Interviewer: The target is mitochondrial methylmalonyl-CoA epimerase: MPSKLSKGSDLSLPVYPALPQQRFVRRLSSAALPSVGRLNHVAIAVPSLEEAAQKYRDVLGVKVSAPQSLPEHGVRVVFVELPNTKLELLEPLGSSSPIAGFLQKNSAGGIHHICLEVDDIHASMRHVGERVRLLDKQPKIGAHGLPVVFAHPKDLCGVLTELEEVKR

The starting minibinder is: MEVTIDDIVEFVRKQIEEINEKGNPDDYPNLPISFPNYVGDDIYSIQFDEEKQQYVIINMDDGEVVKTIPPDSKLKQ

The predicted pose of the binder on its target:
């Protein structure tokens, strides 16, 4: 799938013609804007996974997965597959779950984060980390088995944003 | 029930215990703790300090290290 040179606020720098030298070759790679691809998912924290899954299935008519426990991440998850992305319904697993504090402040549930795909997480971290607070210095392996990093929500208009490396 | 910093510490310690039970020390600096933690109005991260070989819990709103695992006597914990 060839990428188009898009008109949007795509901050990709133009690629200079391949000059084999020298005086006109800039270090554009260190300043190149990272590619952000698809919206991988929207994660929704919920107080009861079974009740939320039933409500999504019955009210919105979406297909929901069976619950899956991810104790290493402190959550249970139900996936909602949509044509162009997925929703992840998340319930705390155990009293020490990392999402318990979010639900304490949002007792009915709410959007916990969005996840955007990137081609090269280290390049994205270098660019993004110069501008906003990343929540880790190194990527971690996320719930999908892929490298991830979160950006501080106060630095992205109140939205907790996950970057996930998905090679194309 | 109020979520506290000690709940984060408990979560990290449980993950460390699972690594120790599996007997693979290479997993110690690579805990699969991907989600940030909300406590009150702030967000906290769990990071591994390679130099000190310990986990740190950092308030990501101000950059303060609030806990270490194992505990560091120089920090108020």
């Amino acid at each position: 799938m060839p990428s188009k040179l898009s008109k949007g606020s795509d901050l990709s720098l133009p690629v200079y013609p391949a000059l084999p030298q020298q005086r006109f070759v800039r270090r554009l790679s260190s300043a190149a804007l990272p590619s952000v691809g698809r919206l991988n998912h929207v994660a929704i924290a919920v107080p009861s996974l079974e009740e939320a899954a039933q409500k999504y299935r019955d009210v919105l008519g979406v297909k929901v997965s069976a619950p899956q426990s991810l104790p290493e991440h402190g959550v249970r998850v139900v996936f909602v597959e949509l044509p162009n992305t997925k929703l992840e319904l998340l319930e705390p697993l155990g009293s020490s779950s990392p999402i318990a504090g979010f639900l304490q402040k949002n007792s009915a549930g709410g959007i916990h984060h969005i996840c955007l795909e990137v081609d090269d997480i280290h390049a994205s971290m270098r660019h993004v980390g110069e501008r906003v607070r990343l929540l880790d210095k190194q990527p971690k392996i996320g719930a999908h088995g892929l490298p991830v990093v979160f950006a501080h929500p106060k630095d992205l208009c109140g939205v907790l944003t996950e970057l996930e490396e998905v090679k194309r | 029930m109020e979520v506290t910093i000690d709940d984060i510490v408990e979560f990290v310690r449980k993950q460390i215990e699972e690594i120790n039970e599996k007997g693979n020390p290479d997993d110690y600096p690579n805990l699969p703790i991907s989600f940030p933690n909300y406590v009150g109005d702030d967000i906290y991260s769990i990071q591994f300090d390679e130099e000190k070989q310990q986990y740190v819990i950092i308030n990501m709103d101000d950059g303060e290290v609030v806990k270490t695992i194992p505990p560091d006597s120089k920090l108020k914990q």

Designer: Every structure and binding outcome here is a computer prediction, not a measurement.

Interviewer: What would you expect E2→K to do to binding?

Designer: Probably strengthen it, so it becomes the current lead. The replacement reverses a charge near the binder's N-terminus, but either side chain only grazes the target's Q104, leaving the gain unexplained.

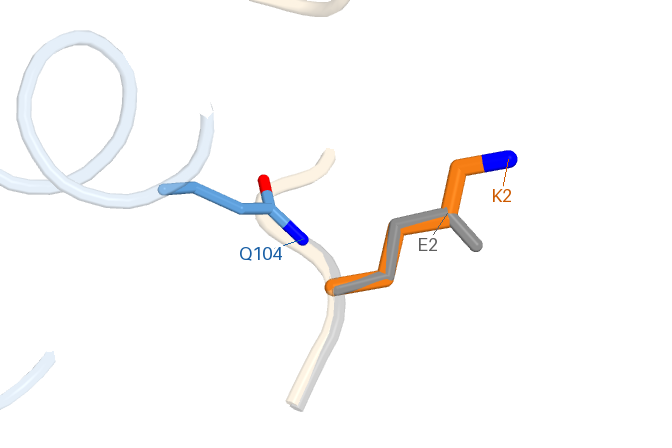
E2→K beside the target's Q104, with the old side chain gray, the new one orange and target residues blue. Each close-up shows one of several predicted models, with close polar atoms joined by dashes; some don't hold up in repeat predictions, and the text doesn't count them.

Interviewer: Is predicted binding preserved, improved or reduced following I33→F/N37→H/Q47→H?

Designer: Improved, and all three carry forward. In the binder's loop, I33 offers a backbone hydrogen bond to the target's K140. F33 bonds to H73 instead and lays its ring against H73, G142, V148 and F150. On the strands, H37 still meets the target's P98, and H47 keeps a hydrogen bond to L135's backbone. Extra nonpolar burial may help, but no replacement is isolated.

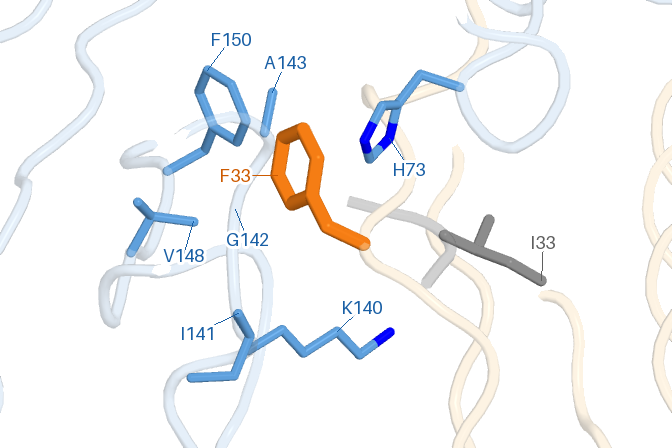
I33→F with the target's H73, K140, G142, V148 and F150.

Interviewer: Does H37→F/Q54→E show enhanced predicted affinity over the current lead?

Designer: No, comparable, so the lead stands. Either ring at 37 rests on the target's P98, and strand position 54 has no lasting contact before or after.

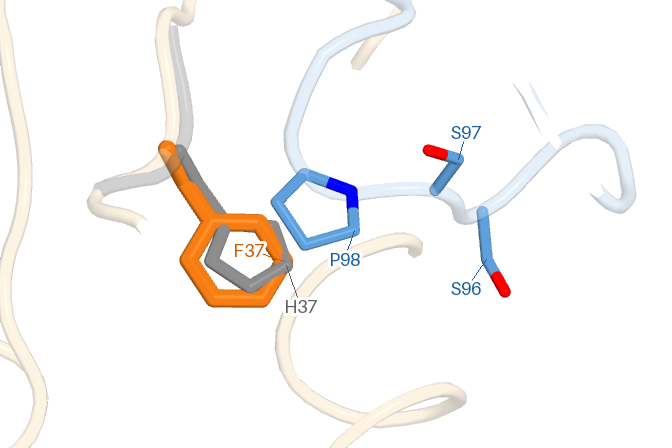
H37→F near the target's S96, S97 and P98.

Interviewer: What should F33→I/F35→W/D61→E do to binding?

Designer: Probably weaken it. I33 gives up the ring's contacts. In the same loop, W35 keeps phenylalanine's target partners, V75, L90, P98, H113 and F150, and adds I99. E61 retains aspartate's bonds to the target's R133, H152 and K154. More bulk at 35 brings no net benefit in this combination.

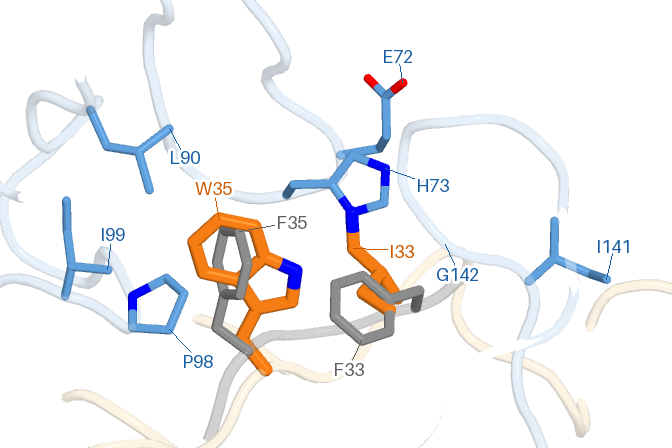
F35→W and F33→I near the target's H73, L90, P98, I99 and G142.

Interviewer: Does F35→L preserve, improve or reduce modelled binding?

Designer: It preserves it, and the lead is unchanged. Leucine holds only the target's P98 and F150, while the binder's Y38 picks up L160. A smaller hydrophobic side chain apparently suffices here.

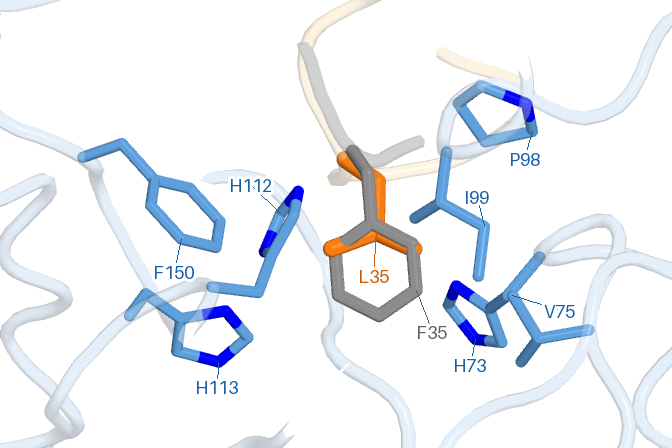
F35→L among the target's V75, P98, H113 and F150.

Interviewer: Is H37→L predicted to bind more tightly than the current lead?

Designer: No, more weakly. Leucine still touches the target's P98, but the binder's helix loses contacts with S96, H73 and P71 while gaining G74. A flat ring may suit this spot better, though the cause is uncertain.

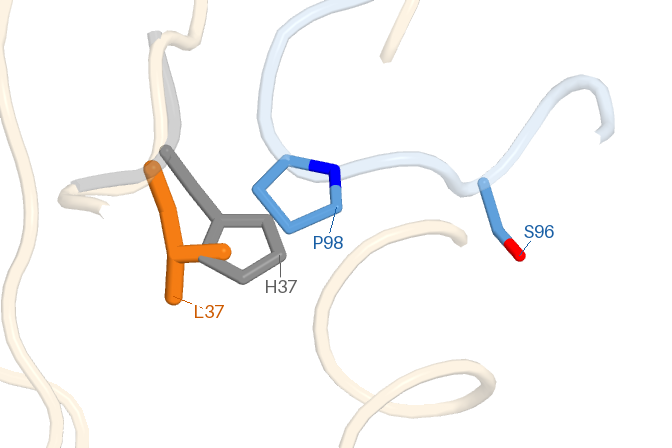
H37→L beside the target's S96 and P98.

Interviewer: What effect do you expect from F35→H/M60→I?

Designer: Probably weaker binding. The more polar H35 keeps only P98 from its largely hydrophobic target patch. Loop residue I60 adds the target's H152 to methionine's L135 contact, while the binder's I43 loses both. Either replacement could be responsible.

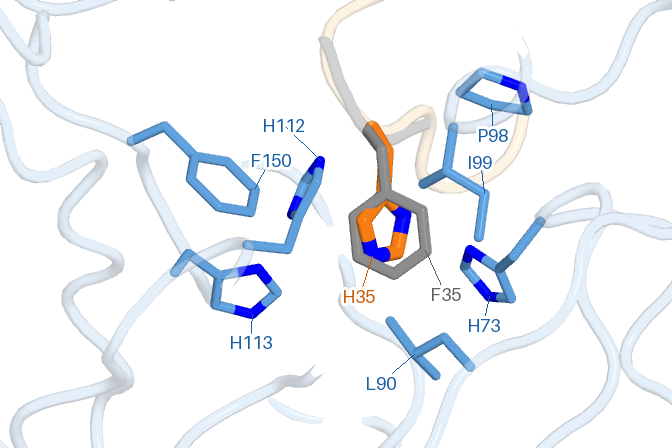
F35→H near the target's L90, P98, H113 and F150.

Interviewer: How does predicted binding respond to D42→N/I43→N/D61→S?

Designer: It falls sharply, and no reliable bound arrangement emerges. In the lead, the binder's D42 and D61 form salt bridges with the target's K154, and strand residue I43 covers L135, H152 and P153. Removing both charges and that hydrophobic cover plausibly undoes this side of the interface.

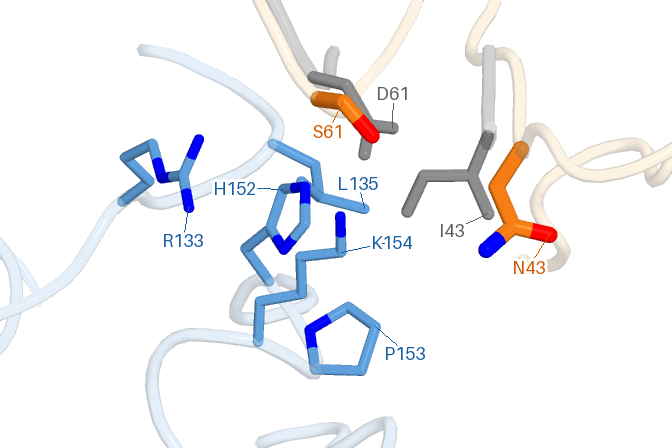
D61→S and I43→N with the target's R133, L135, H152, P153 and K154.

Interviewer: Does F33→D/Y38→L/D61→I enhance computed affinity?

Designer: No, it is greatly diminished, and the binder's placement is uncertain. The replacements put a charge where F33 meets the target's V148 and F150, remove the strand's Y38 ring from G101, F102 and H112, and eliminate the salt bridge to K154. Their individual costs are unknown.

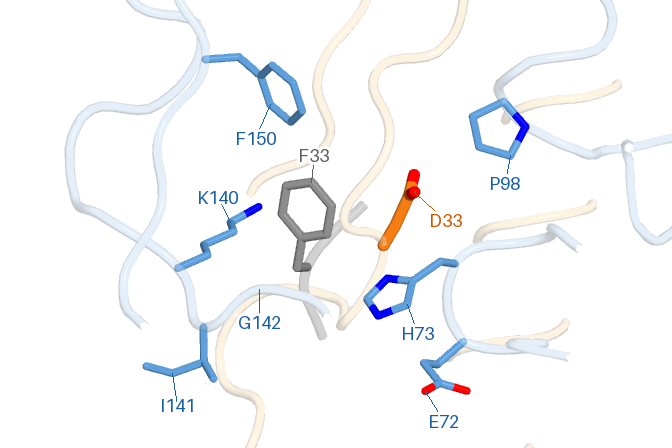
F33→D laid onto the earlier design's pose, near the target's H73, G142 and F150.

Interviewer: What would P36→D/I43→N/H47→W likely do to binding?

Designer: Probably weaken it greatly, again without a dependable modelled complex. The lead's loop residue P36 nestles against the target's L135, F150 and L160, an unpromising setting for a charge. Position 43 also turns polar, and tryptophan displaces the histidine that bonds to L135's backbone.

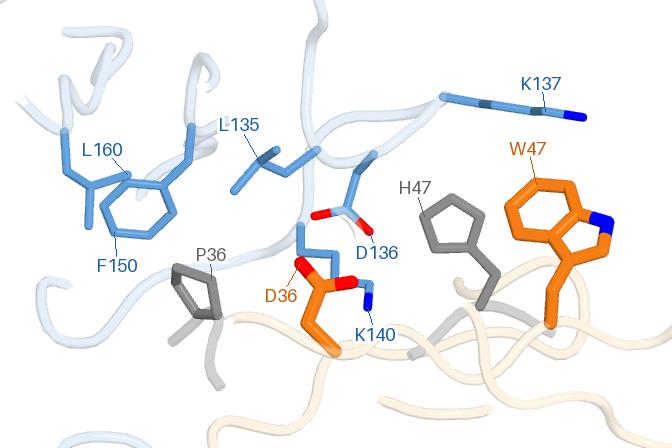
H47→W and P36→D laid onto the earlier design's pose, near the target's L135, D136, F150 and L160.

Interviewer: Is modelled binding preserved, improved or reduced with F35→I/Y38→L/M60→V?

Designer: Reduced. I35 reaches only the target's P98, L38 keeps G101 and F102 but loses H112, and V60 adds H152 to L135. Shrinking both aromatic residues may leave the central patch underfilled.

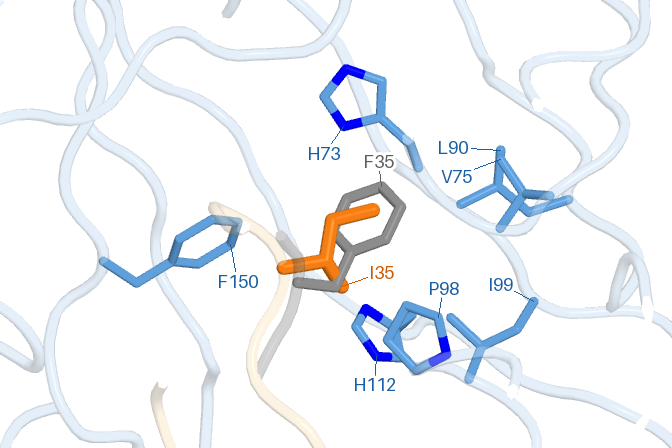
F35→I near the target's V75, L90, P98 and F150.

Interviewer: Does F33→I/F35→M have higher predicted affinity than the current lead?

Designer: No, comparable, so the lead stays. I33 loses the ring's packing and merely brushes the target's K140, while flexible M35 reaches P98, H112 and F150. The ring at 33 therefore seems dispensable, at least alongside methionine.

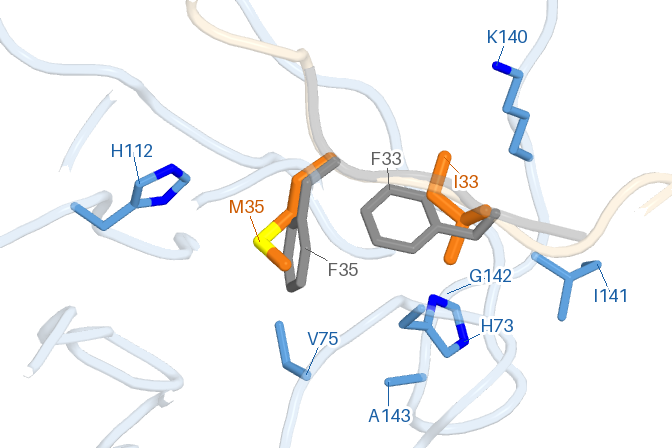
F35→M and F33→I near the target's H73, V75, H112 and K140.

Interviewer: What do you expect of F35→Y/I43→N/S45→T?

Designer: Probably much weaker binding. Y35 keeps most of phenylalanine's contacts, trading the target's L90 for H112. N43 leaves L135 and hardly reaches H152 or P153, and T45, on the same strand, loses serine's hydrogen bond to L135's backbone. Every variant with N43 fares much worse, suggesting a need for hydrophobic bulk, though it never appears alone.

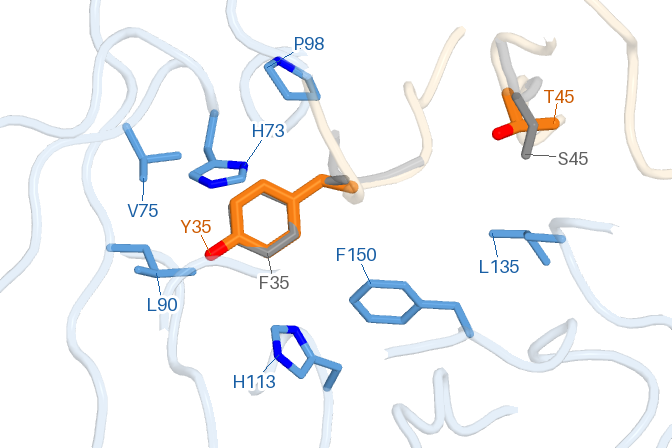
F35→Y and S45→T with the target's V75, P98, H113, L135 and F150.

Interviewer: Does predicted binding hold, rise or fall following E10→H/P36→F?

Designer: It falls steeply. In the binder's helix, H10 loses glutamate's contact with the target's S96, and nearby contacts go too. F36 meets the same L135, F150 and L160 as proline. Proline's compact, rigid ring may shape the loop, but the helix change could also matter.

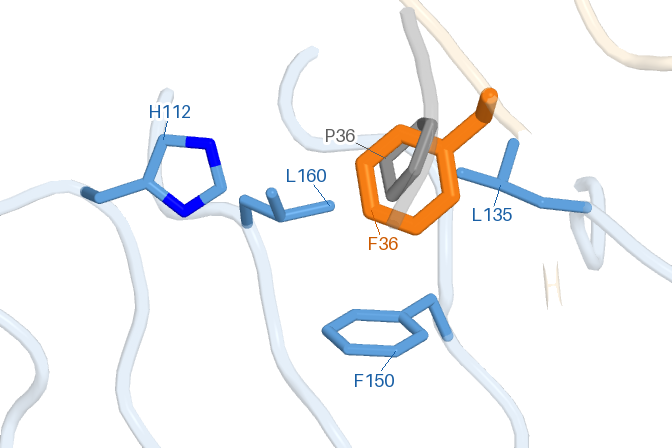
P36→F among the target's H112, L135, F150 and L160.

Interviewer: Does M1→G/I19→A show enhanced modelled affinity?

Designer: Yes, enhanced, and it becomes the current lead. G1 keeps the backbone hydrogen bond to the target's Q104, which needs no side chain. Helix position 19 has no persistent target contact either way. The binder's F11 gains G74 and its P32 gains H73, while F33 sheds packing and bonds to K140. These shifts do not clearly explain the gain.

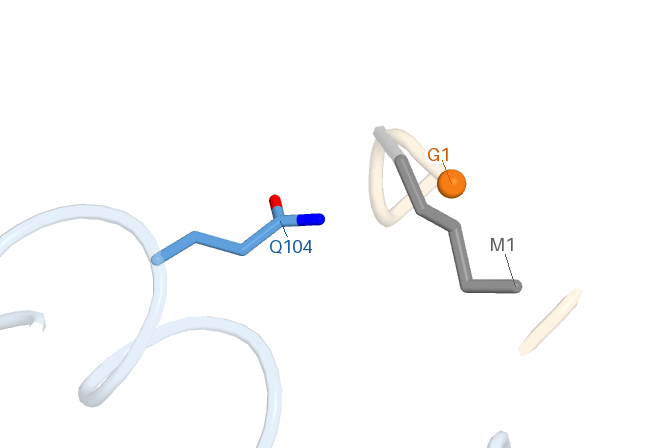
M1→G beside the target's Q104.

Interviewer: What would you expect H37→Y/G40→Q/M60→W to do to binding?

Designer: Probably weaken it. Y37 keeps the target's P98 and adds hydrogen bonds to the S96 and S97 backbone. Loop position 40 still only skims K105. W60 spreads from L135 onto neighbors including F150, H152 and L160, but the binder's I43 loses L135 and H152. Tryptophan may be competing with it for the same surface.

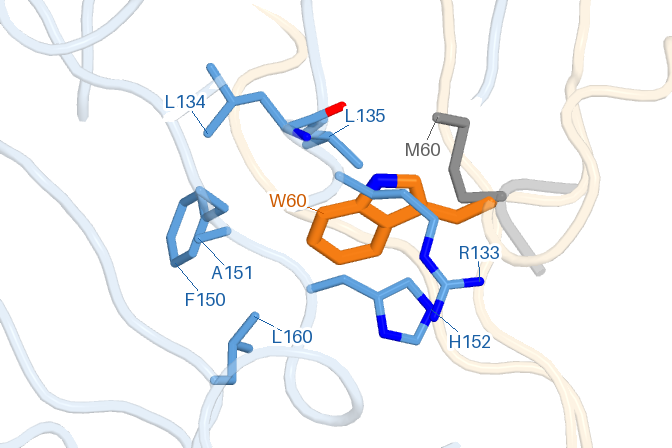
M60→W with the old binder laid onto the new pose, near the target's L134, L135, F150, H152 and L160.

Interviewer: Which design comes out best, and what does this target want?

Designer: The best carries M1→G/E2→K/I19→A/I33→F/N37→H/Q47→H and is predicted to bind far better than the start: GKVTIDDIVEFVRKQIEEANEKGNPDDYPNLPFSFPHYVGDDIYSIHFDEEKQQYVIINMDDGEVVKTIPPDSKLKQ

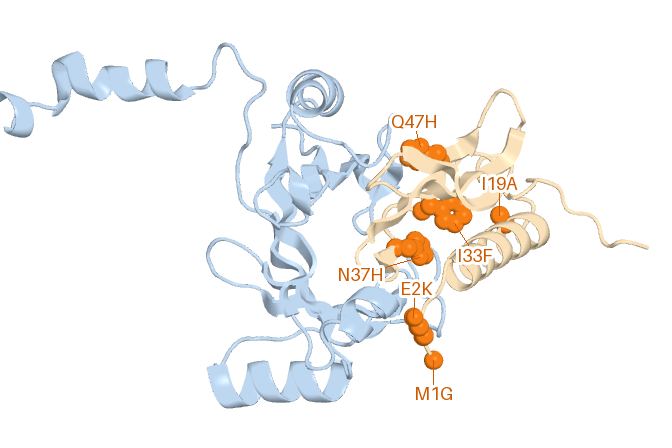
The whole final complex, with the target pale blue, the binder pale orange and the changed side chains as orange spheres.

Designer: The predictions favor a hydrophobic center. Binder position 35 takes phenylalanine, leucine or methionine against the target's P98 and F150. The binder's compact P36 and nonpolar I43 cover the surface around L135, its aromatic Y38 lies on G101 and F102, and a ring at 37 rests on P98. Its V3 and F11 extend the packing to the target's A100 and H73.

Around that center, they favor keeping acidic binder residues at 41 and 61 facing the target's K105 and K154, and hydrogen bonds from the binder's S45 and H47 to L135's backbone. They also favor lysine at 2 and the smaller pair at 1 and 19, for unclear reasons.

They disfavor leucine at 37 and, on evidence from combined replacements only, asparagine at 43, losing P36, Y38 or the charge at 61, and changing M60. Extra contacts alone do not ensure stronger predicted binding.